# Editing a minibinder against holo-[acyl-carrier-protein] synthase

The target is bacterial holo-[acyl-carrier-protein] synthase.

Target sequence: MIYGIGTDIVEVSRIEHSLAQFGEAFARRILNVQEWQTYASSKTQARFLAKRFAAKEAFAKALGTGLRAPVTFQNIAITHDELGKPVLALEPELQTLLDNKAIRFQHLSISDEKALATAFVILEC

Starting binder: GNEDKYDRYFEKFIEYFFKETDDDDFNDDADDESAEKAFKSIFSELTAAGIFKDEEEIKDFREWFFGN

Structure prediction before any mutation:
Amino acid sequence: MIYGIGTDIVEVSRIEHSLAQFGEAFARRILNVQEWQTYASSKTQARFLAKRFAAKEAFAKALGTGLRAPVTFQNIAITHDELGKPVLALEPELQTLLDNKAIRFQHLSISDEKALATAFVILEC
Amino acid sequence: GNEDKYDRYFEKFIEYFFKETDDDDFNDDADDESAEKAFKSIFSELTAAGIFKDEEEIKDFREWFFGN
């Protein structure tokens, strides 16, 4: 049974403008600690952030709570499985929230071009 | 803690900032005074929308976001 669906679209230029204005502080508010080292060494930081921002927004939409603790940018990480597929990795308190709602599966898809990043999340019971 | 609410405030602030920078009149070379006027406009709109309660909450959010 589908619990919820969320999608988000982010213009990379908006991320570029935010990085220019707010610098590293902007990235620090979006990224989980697990994501920071990859971000810091990335040659395409704006696209990296655009994908994470879109994915985390899509997750919050799918859950339906918005960004209200424990649903926070820092409690969500995007990692990759052994085949390179992006997956959600949730901090324990956020995982507990999902468990309490009987949400057993999370599906993530990310697509991007030079100008846009999109993300799609399905949560299943 | 109190920091958990700031992600929501950050999301709303950035959404309004995106709208400001989508304008064709946005100047990346704008001085600090122009940037501060834009921030004050965004905070005023967010306070009117019920996101920020008052100037003290805006001050606390700025310290959280910018680190100072």
């Amino acid at each position: 049974m589908i619990y919820g669906i969320g999608t988000d679209i982010v213009e990379v230029s908006r991320i570029e403008h935010s990085l220019a204005q707010f610098g590293e502080a902007f990235a620090r508010r979006i990224l989980n600690v697990q994501e920071w080292q990859t971000y810091a060494s990335s040659k395409t930081q704006a696209r990296f952030l655009a994908k994470r921002f879109a994915a985390k927004e899509a997750f919050a939409k799918a859950l339906g709570t918005g960004l209200r603790a424990p649903v926070t940018f820092q409690n969500i990480a995007i990692t990759h499985d052994e085949l390179g597929k992006p997956v959600l990795a949730l901090e324990p308190e956020l995982q507990t929230l999902l468990d309490n709602k009987a949400i057993r599966f999370q599906h993530l898809s990310i697509s991007d071009e030079k100008a846009l990043a999109t993300a799609f999340v399905i949560l299943e019971c | 803690g109190n920091e958990d609410k700031y992600d929501r405030y950050f999301e709303k602030f950035i959404e309004y900032f995106f709208k400001e920078t989508d304008d064709d009149d946005f100047n990346d070379d704008a001085d600090d005074e122009s940037a501060e006027k834009a921030f004050k406009s965004i905070f005023s709109e967010l306070t009117a929308a019920g996101i920020f309660k008052d100037e003290e909450e805006i001050k606390d959010f700025r310290e959280w976001f910018f680190g100072n």

Every structure and every change in binding described here is computed, not measured.

## Design 1: tyrosine in place of Phe17

For this binder, tyrosine in place of Phe17 is predicted to hinder binding. In the binder's first helix, Phe17 rests against the target's His17, Ser18, Gln21 and Phe22. Tyrosine adds only a hydroxyl, but the variant cannot be placed reliably on the target, so the cause is unclear. The starting binder remains the running best.

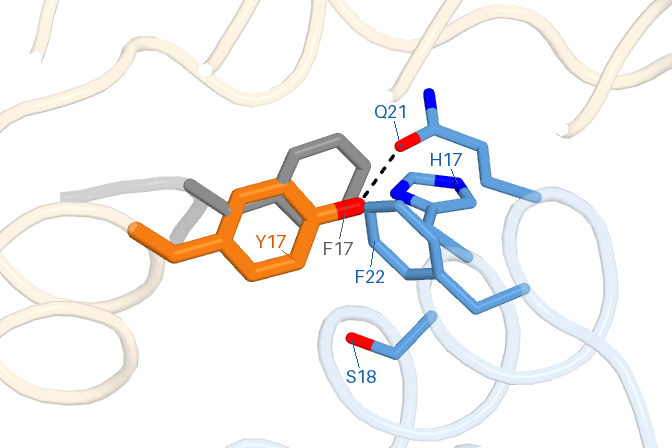
Tyrosine in place of binder Phe17 near target His17, Ser18, Gln21 and Phe22, with the old side chain gray, the new one orange and target residues blue. Dashes in these pictures mark polar contacts in a single prediction; the text follows the consensus of the predictions, so the two can differ.

## Design 2: glutamate in place of Asp22

Bearing glutamate in place of Asp22, the binder is expected to bind with about unchanged strength. This first-helix aspartate forms a salt bridge with target Arg14, while sitting near the like charge of target Glu11. The longer glutamate escapes that neighbor but only grazes Arg14, so the gain and loss may cancel. The edit is not kept.

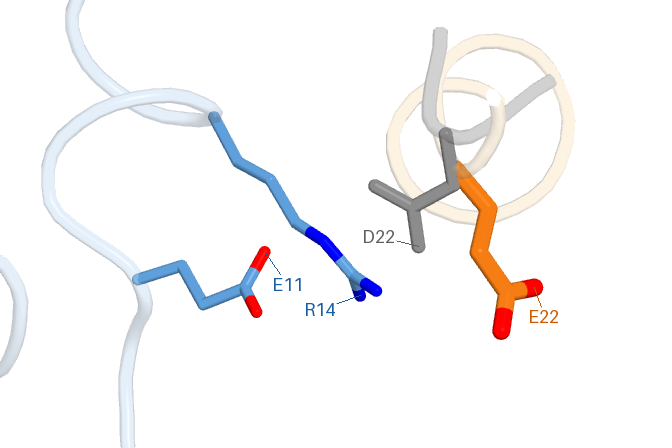
Glutamate in place of binder Asp22, with target Glu11 and Arg14.

## Design 3: asparagine in place of Asp7, aspartate in place of Glu11, glutamate in place of Asp28

Adding these three edits to the binder should make predicted binding weaker. In the running best, first-helix Asp7 leans on target Thr72, its helix neighbor Glu11 touches target Leu67 near the negative Glu57, and loop residue Asp28 brushes target His17. The variant has no dependable modelled position, and no single edit can be blamed. All three are dropped.

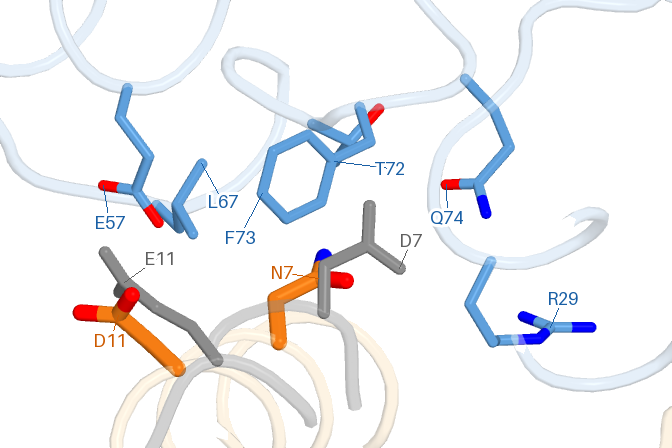
Aspartate in place of binder Glu11 and asparagine in place of Asp7, with target Arg29, Glu57, Leu67, Thr72, Phe73 and Gln74.

## Design 4: alanine in place of Glu11, glutamate in place of Asp28

One would expect this variant to bind about as tightly as the running best. Alanine removes the like-charge pairing with target Glu57 but keeps little contact with target Leu67. In the binder's loop, Glu28 reaches target His17 and hydrogen-bonds to it. These changes may offset each other, or each may matter little. Neither is kept.

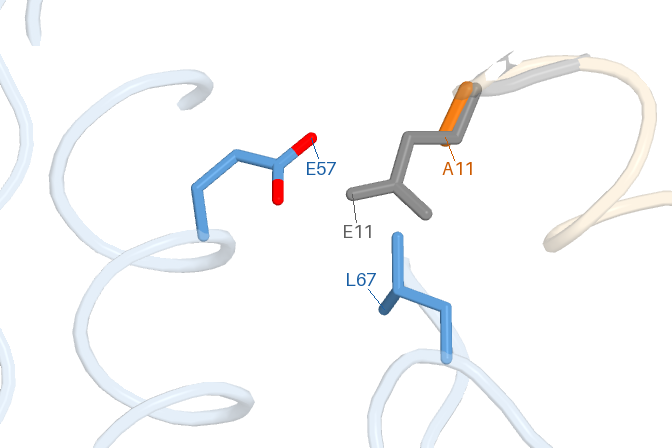
Alanine in place of binder Glu11, with target Glu57 and Leu67.

## Design 5: serine in place of Glu11, methionine in place of Ile14

For this binder, the pair of edits is predicted to hinder binding. Ile14, in the first helix, nestles among target Phe22, Phe26 and Phe53. A flexible methionine may fill that aromatic patch less well than a compact, branched isoleucine. However, the variant's placement is uncertain, and serine also changes the side chain facing target Glu57 and Leu67. The running best stands.

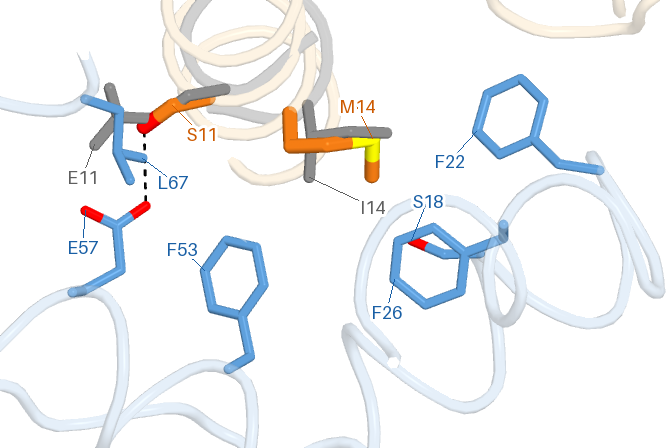
Methionine in place of binder Ile14 and serine in place of Glu11, with target Ser18, Phe22, Phe26, Phe53, Glu57 and Leu67.

## Design 6: leucine in place of Glu11, asparagine in place of Asp22

Bearing these two edits, the binder is predicted to bind less strongly. Leu11 lies against target Glu57 and Leu67, removing a repulsion but setting a nonpolar group beside a charge. Asn22 trades the salt bridge to target Arg14 for a neutral hydrogen bond. Either could be costly, and both are discarded.

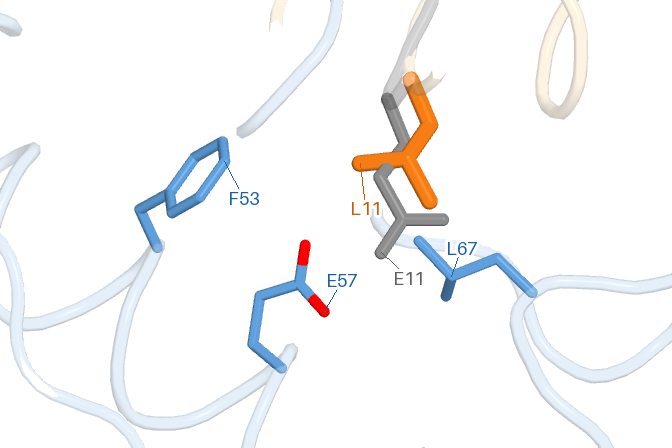
Leucine in place of binder Glu11, with target Phe53, Glu57 and Leu67.

## Design 7: valine in place of Glu11

Adding valine in place of Glu11 should make little difference to predicted binding. Valine sheds the charge near target Glu57 and meets target Leu67 and Phe73. Elsewhere, binder Arg8 gains contact with Leu67, while binder Phe18 loses touch with target Phe53. The apparent repulsion at position 11 may cost little, or its relief may be offset. The edit is not kept.

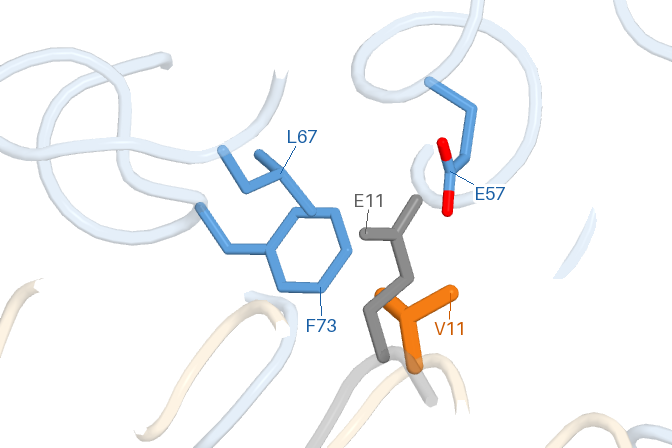
Valine in place of binder Glu11, with target Glu57, Leu67 and Phe73.

## Design 8: glutamate in place of Asp7, lysine in place of Phe13, leucine in place of Phe18

One would expect this variant to bind far more weakly than the running best. All three positions lie in the first helix, where Asp7 meets target Thr72, Phe13 meets target Phe22, and Phe18 meets target Arg14 and Phe53. Losing two aromatic rings, one of them to a charged side chain, plausibly undermines the hydrophobic face. The model finds no convincing arrangement for the complex, so this remains an inference. None of the edits is kept.

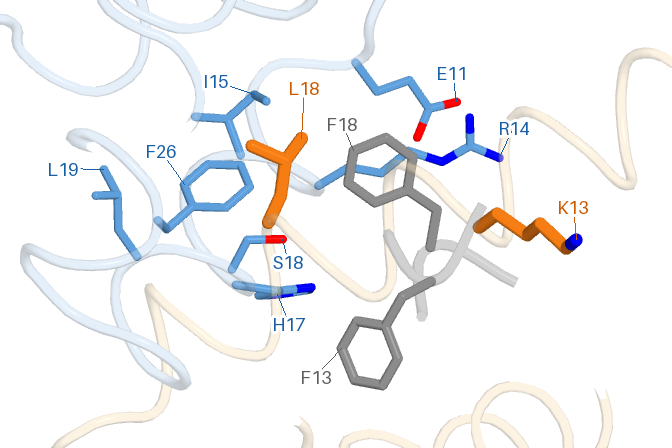
Leucine in place of binder Phe18 and lysine in place of Phe13, with the variant laid onto the earlier design's pose beside target Glu11, Arg14, Ile15, His17, Ser18, Leu19 and Phe26.

## Design 9: phenylalanine in place of Arg8, leucine in place of Ala30

For this binder, the pair of edits is predicted to help binding. First-helix Arg8 holds a positive charge close to target Arg68. Phenylalanine removes that repulsion and lays a ring against the arginine, a pairing that is often favorable. Backbone hydrogen bonds also appear between binder Phe8 and target Leu67, and between binder Asp4 and target Ala69.

In the binder's loop, Ala30 has no steady contact, and leucine just reaches target Gln21. The contacts point toward position 8, though this design cannot separate the edits. Both enter the new running best.

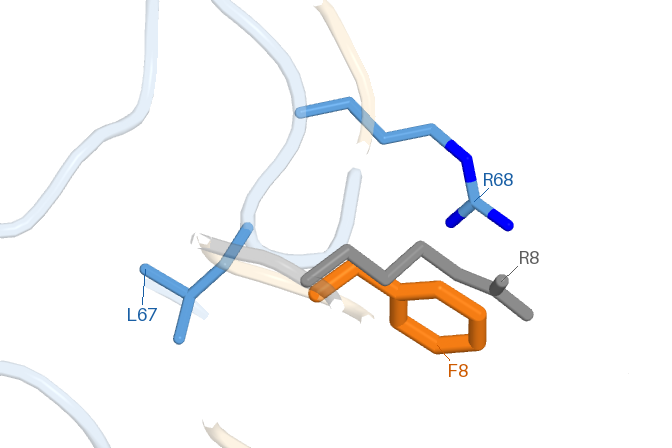
Phenylalanine in place of binder Arg8, with target Leu67 and Arg68.

## Design 10: serine in place of Asn27

Bearing serine in place of Asn27, the binder is expected to bind with about the same strength. This loop asparagine makes no lasting contact, and serine only skims target His17. Exchanging small polar residues at the rim seems to matter little, and Asn27 stays.

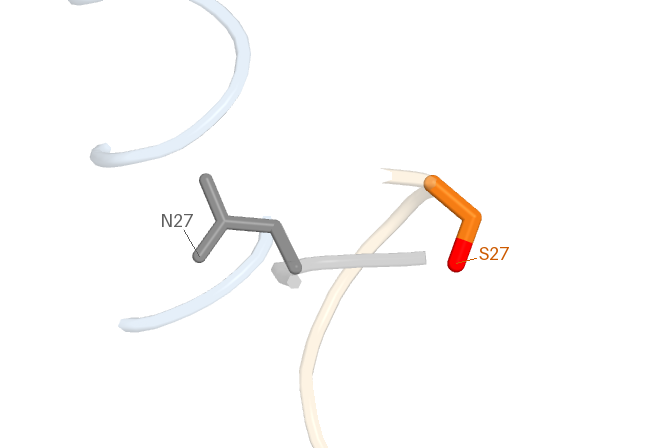
Serine in place of binder Asn27, with the old binder laid onto the new pose and no target residue close enough to be drawn.

## Design 11: asparagine in place of Asp4, leucine in place of Glu11, leucine in place of Trp64

Adding these three edits should make predicted binding far weaker. In the running best, binder Asp4 touches target Ala69 and shares a backbone hydrogen bond with it, and binder Glu11 lies against target Glu57 and Leu67. Third-helix Trp64 rests on target Arg29, with a backbone hydrogen bond as well.

Losing that broad ring is a plausible cause, but leucine at position 11 also appears in the unfavorable design 6. With no trustworthy model of the complex, the blame cannot be divided. The edits are dropped.

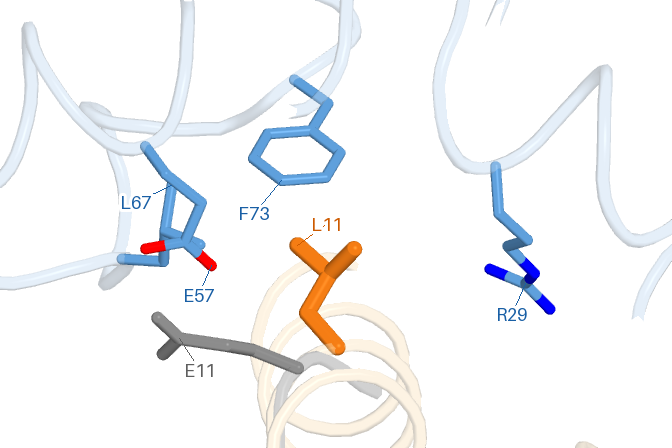
Leucine in place of binder Glu11, with target Arg29, Glu57, Leu67 and Phe73.

## Design 12: valine in place of Phe8

One would expect the variant with valine in place of Phe8 to bind more weakly than the running best. Valine hardly reaches target Leu67 and Arg68, and the backbone hydrogen bond to Leu67 disappears. Binder Asp4 also loses its hydrogen bond to target Ala69, and binder Asp7 lets go of target Phe73.

Both residues are uncharged, so the ring seems to offer more than relief from repulsion, perhaps seating this end of the helix against the target's loop. Phe8 stays.

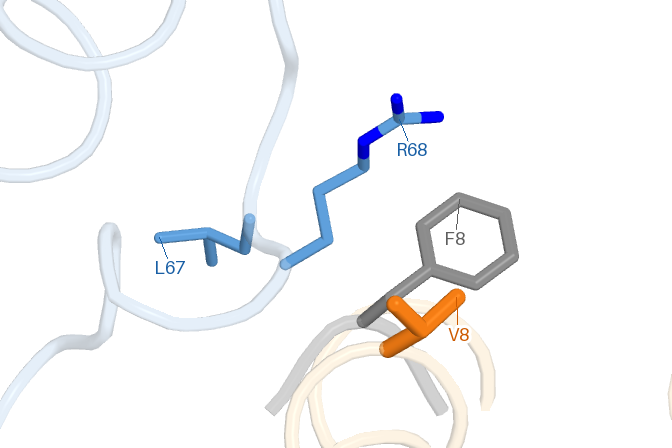
Valine in place of binder Phe8, with target Leu67 and Arg68.

## Design 13: tryptophan in place of Phe18

For this binder, tryptophan in place of Phe18 is predicted to help binding. Phenylalanine touches target Arg14 and Phe53. Tryptophan keeps both, extends to target Ile15, and hydrogen-bonds to target Ser18 and the backbone of Arg14. Its larger ring, with an NH group that phenylalanine lacks, appears to suit this partly polar site.

Binder Phe17 loses contact with target Ser18, and second-helix Phe39 with target Gln21, but the gains evidently outweigh this. Trp18 joins the running best.

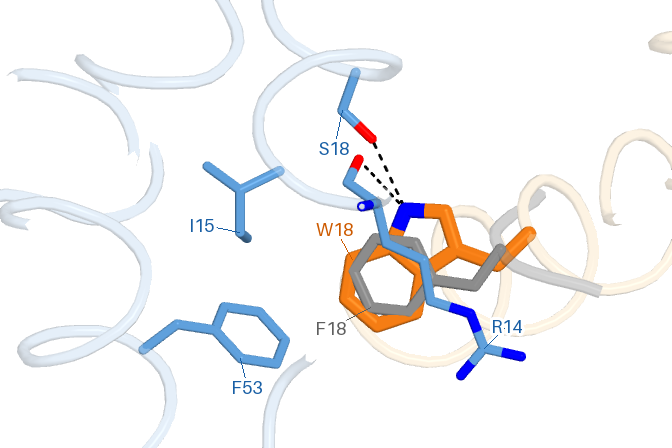
Tryptophan in place of binder Phe18, with target Arg14, Ile15, Ser18 and Phe53.

## Design 14: serine in place of Glu11

Bearing serine in place of Glu11, the binder is expected to bind with about unchanged strength. Serine hydrogen-bonds to target Glu57, and binder Glu15 no longer sits near that charge, but contact with target Leu67 is lost. Serine's harmlessness here casts suspicion on the methionine in design 5, although the surrounding binder has since changed. Glu11 stays.

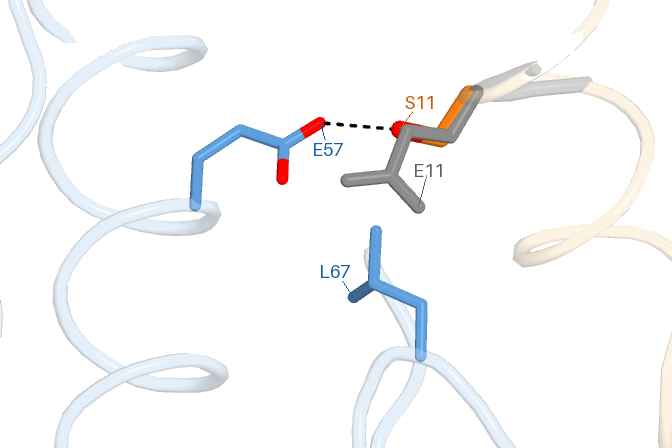
Serine in place of binder Glu11, with target Glu57 and Leu67.

## Design 15: tyrosine in place of Phe17

Adding tyrosine in place of Phe17 to the running best should leave predicted binding much the same. Tyrosine stays against target Gln21 and Phe22 and hydrogen-bonds to Gln21, but loses target His17. The same edit is unfavorable in design 1, so its effect seems to depend on the rest of the binder. It is not kept.

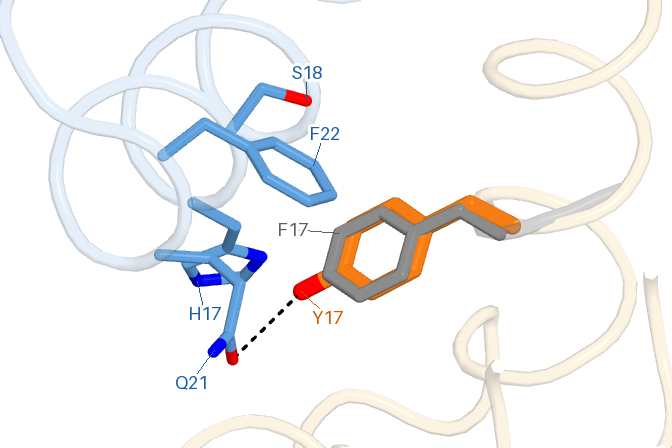
Tyrosine in place of binder Phe17, with target His17, Ser18, Gln21 and Phe22.

## Design 16: glutamate in place of Asp22, asparagine in place of Asp29, tyrosine in place of Phe66

One would expect this variant to bind more tightly than the running best. Unlike in design 2, Glu22 holds the salt bridge to target Arg14 while staying clear of target Glu11. In the binder's loop, Asn29 keeps contact with target Ala20 but gives up target Gln21.

In the third helix, Tyr66 meets target Ala25, whereas phenylalanine meets target Phe22. Neighboring binder Phe65 leaves Ala25, gains target Phe26 and forms a backbone hydrogen bond to target Arg29. No edit can take sole credit, and all three are carried forward.

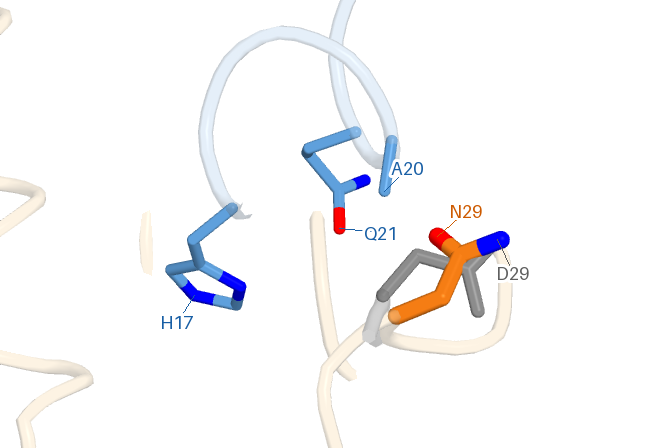
Asparagine in place of binder Asp29, with target His17, Ala20 and Gln21.

## The final binder

Design 16 is the best overall, carrying Phe8, Trp18, Glu22, Asn29, Leu30 and Tyr66. It is predicted to bind far better than the starting binder, and its interface is modelled with confidence.

Final binder: GNEDKYDFYFEKFIEYFWKETEDDDFNDNLDDESAEKAFKSIFSELTAAGIFKDEEEIKDFREWFYGN

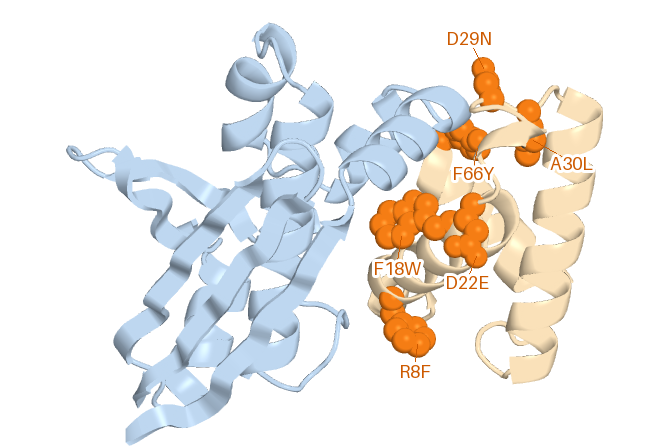
The whole final complex, with the target pale blue, the binder pale orange and the side chains that differ from the start shown as orange spheres.

## What this target wants from a binder

The predictions favor a helix with a large hydrophobic face. Binder Phe10, Phe13, Ile14 and Phe17 together cover target Phe22, Phe26, Ile30 and Phe73. Binder Phe39, Trp64 and Phe65 add rings around target Phe22 and Arg29. Designs that replace Phe13, Ile14 or Trp64 are predicted to bind worse, though each carries other edits.

The clearest preferences flank that core. Binder position 8 favors an aromatic ring against target Arg68 over a small valine, and probably over a positive charge. Position 18 favors tryptophan, which combines bulk with hydrogen bonding among target Arg14, Ile15, Ser18 and Phe53. An acidic residue at position 22 pairs with target Arg14 and seems worth keeping.

Binder position 11 tolerates glutamate, valine and serine, and apparently alanine, but removing its charge brings no predicted gain. Leucine and aspartate there appear only in unfavorable combinations and deserve caution. Overall, the predictions favor keeping the hydrophobic core intact and extending it with well-placed rings, and they argue against shrinking those side chains or putting charge among them.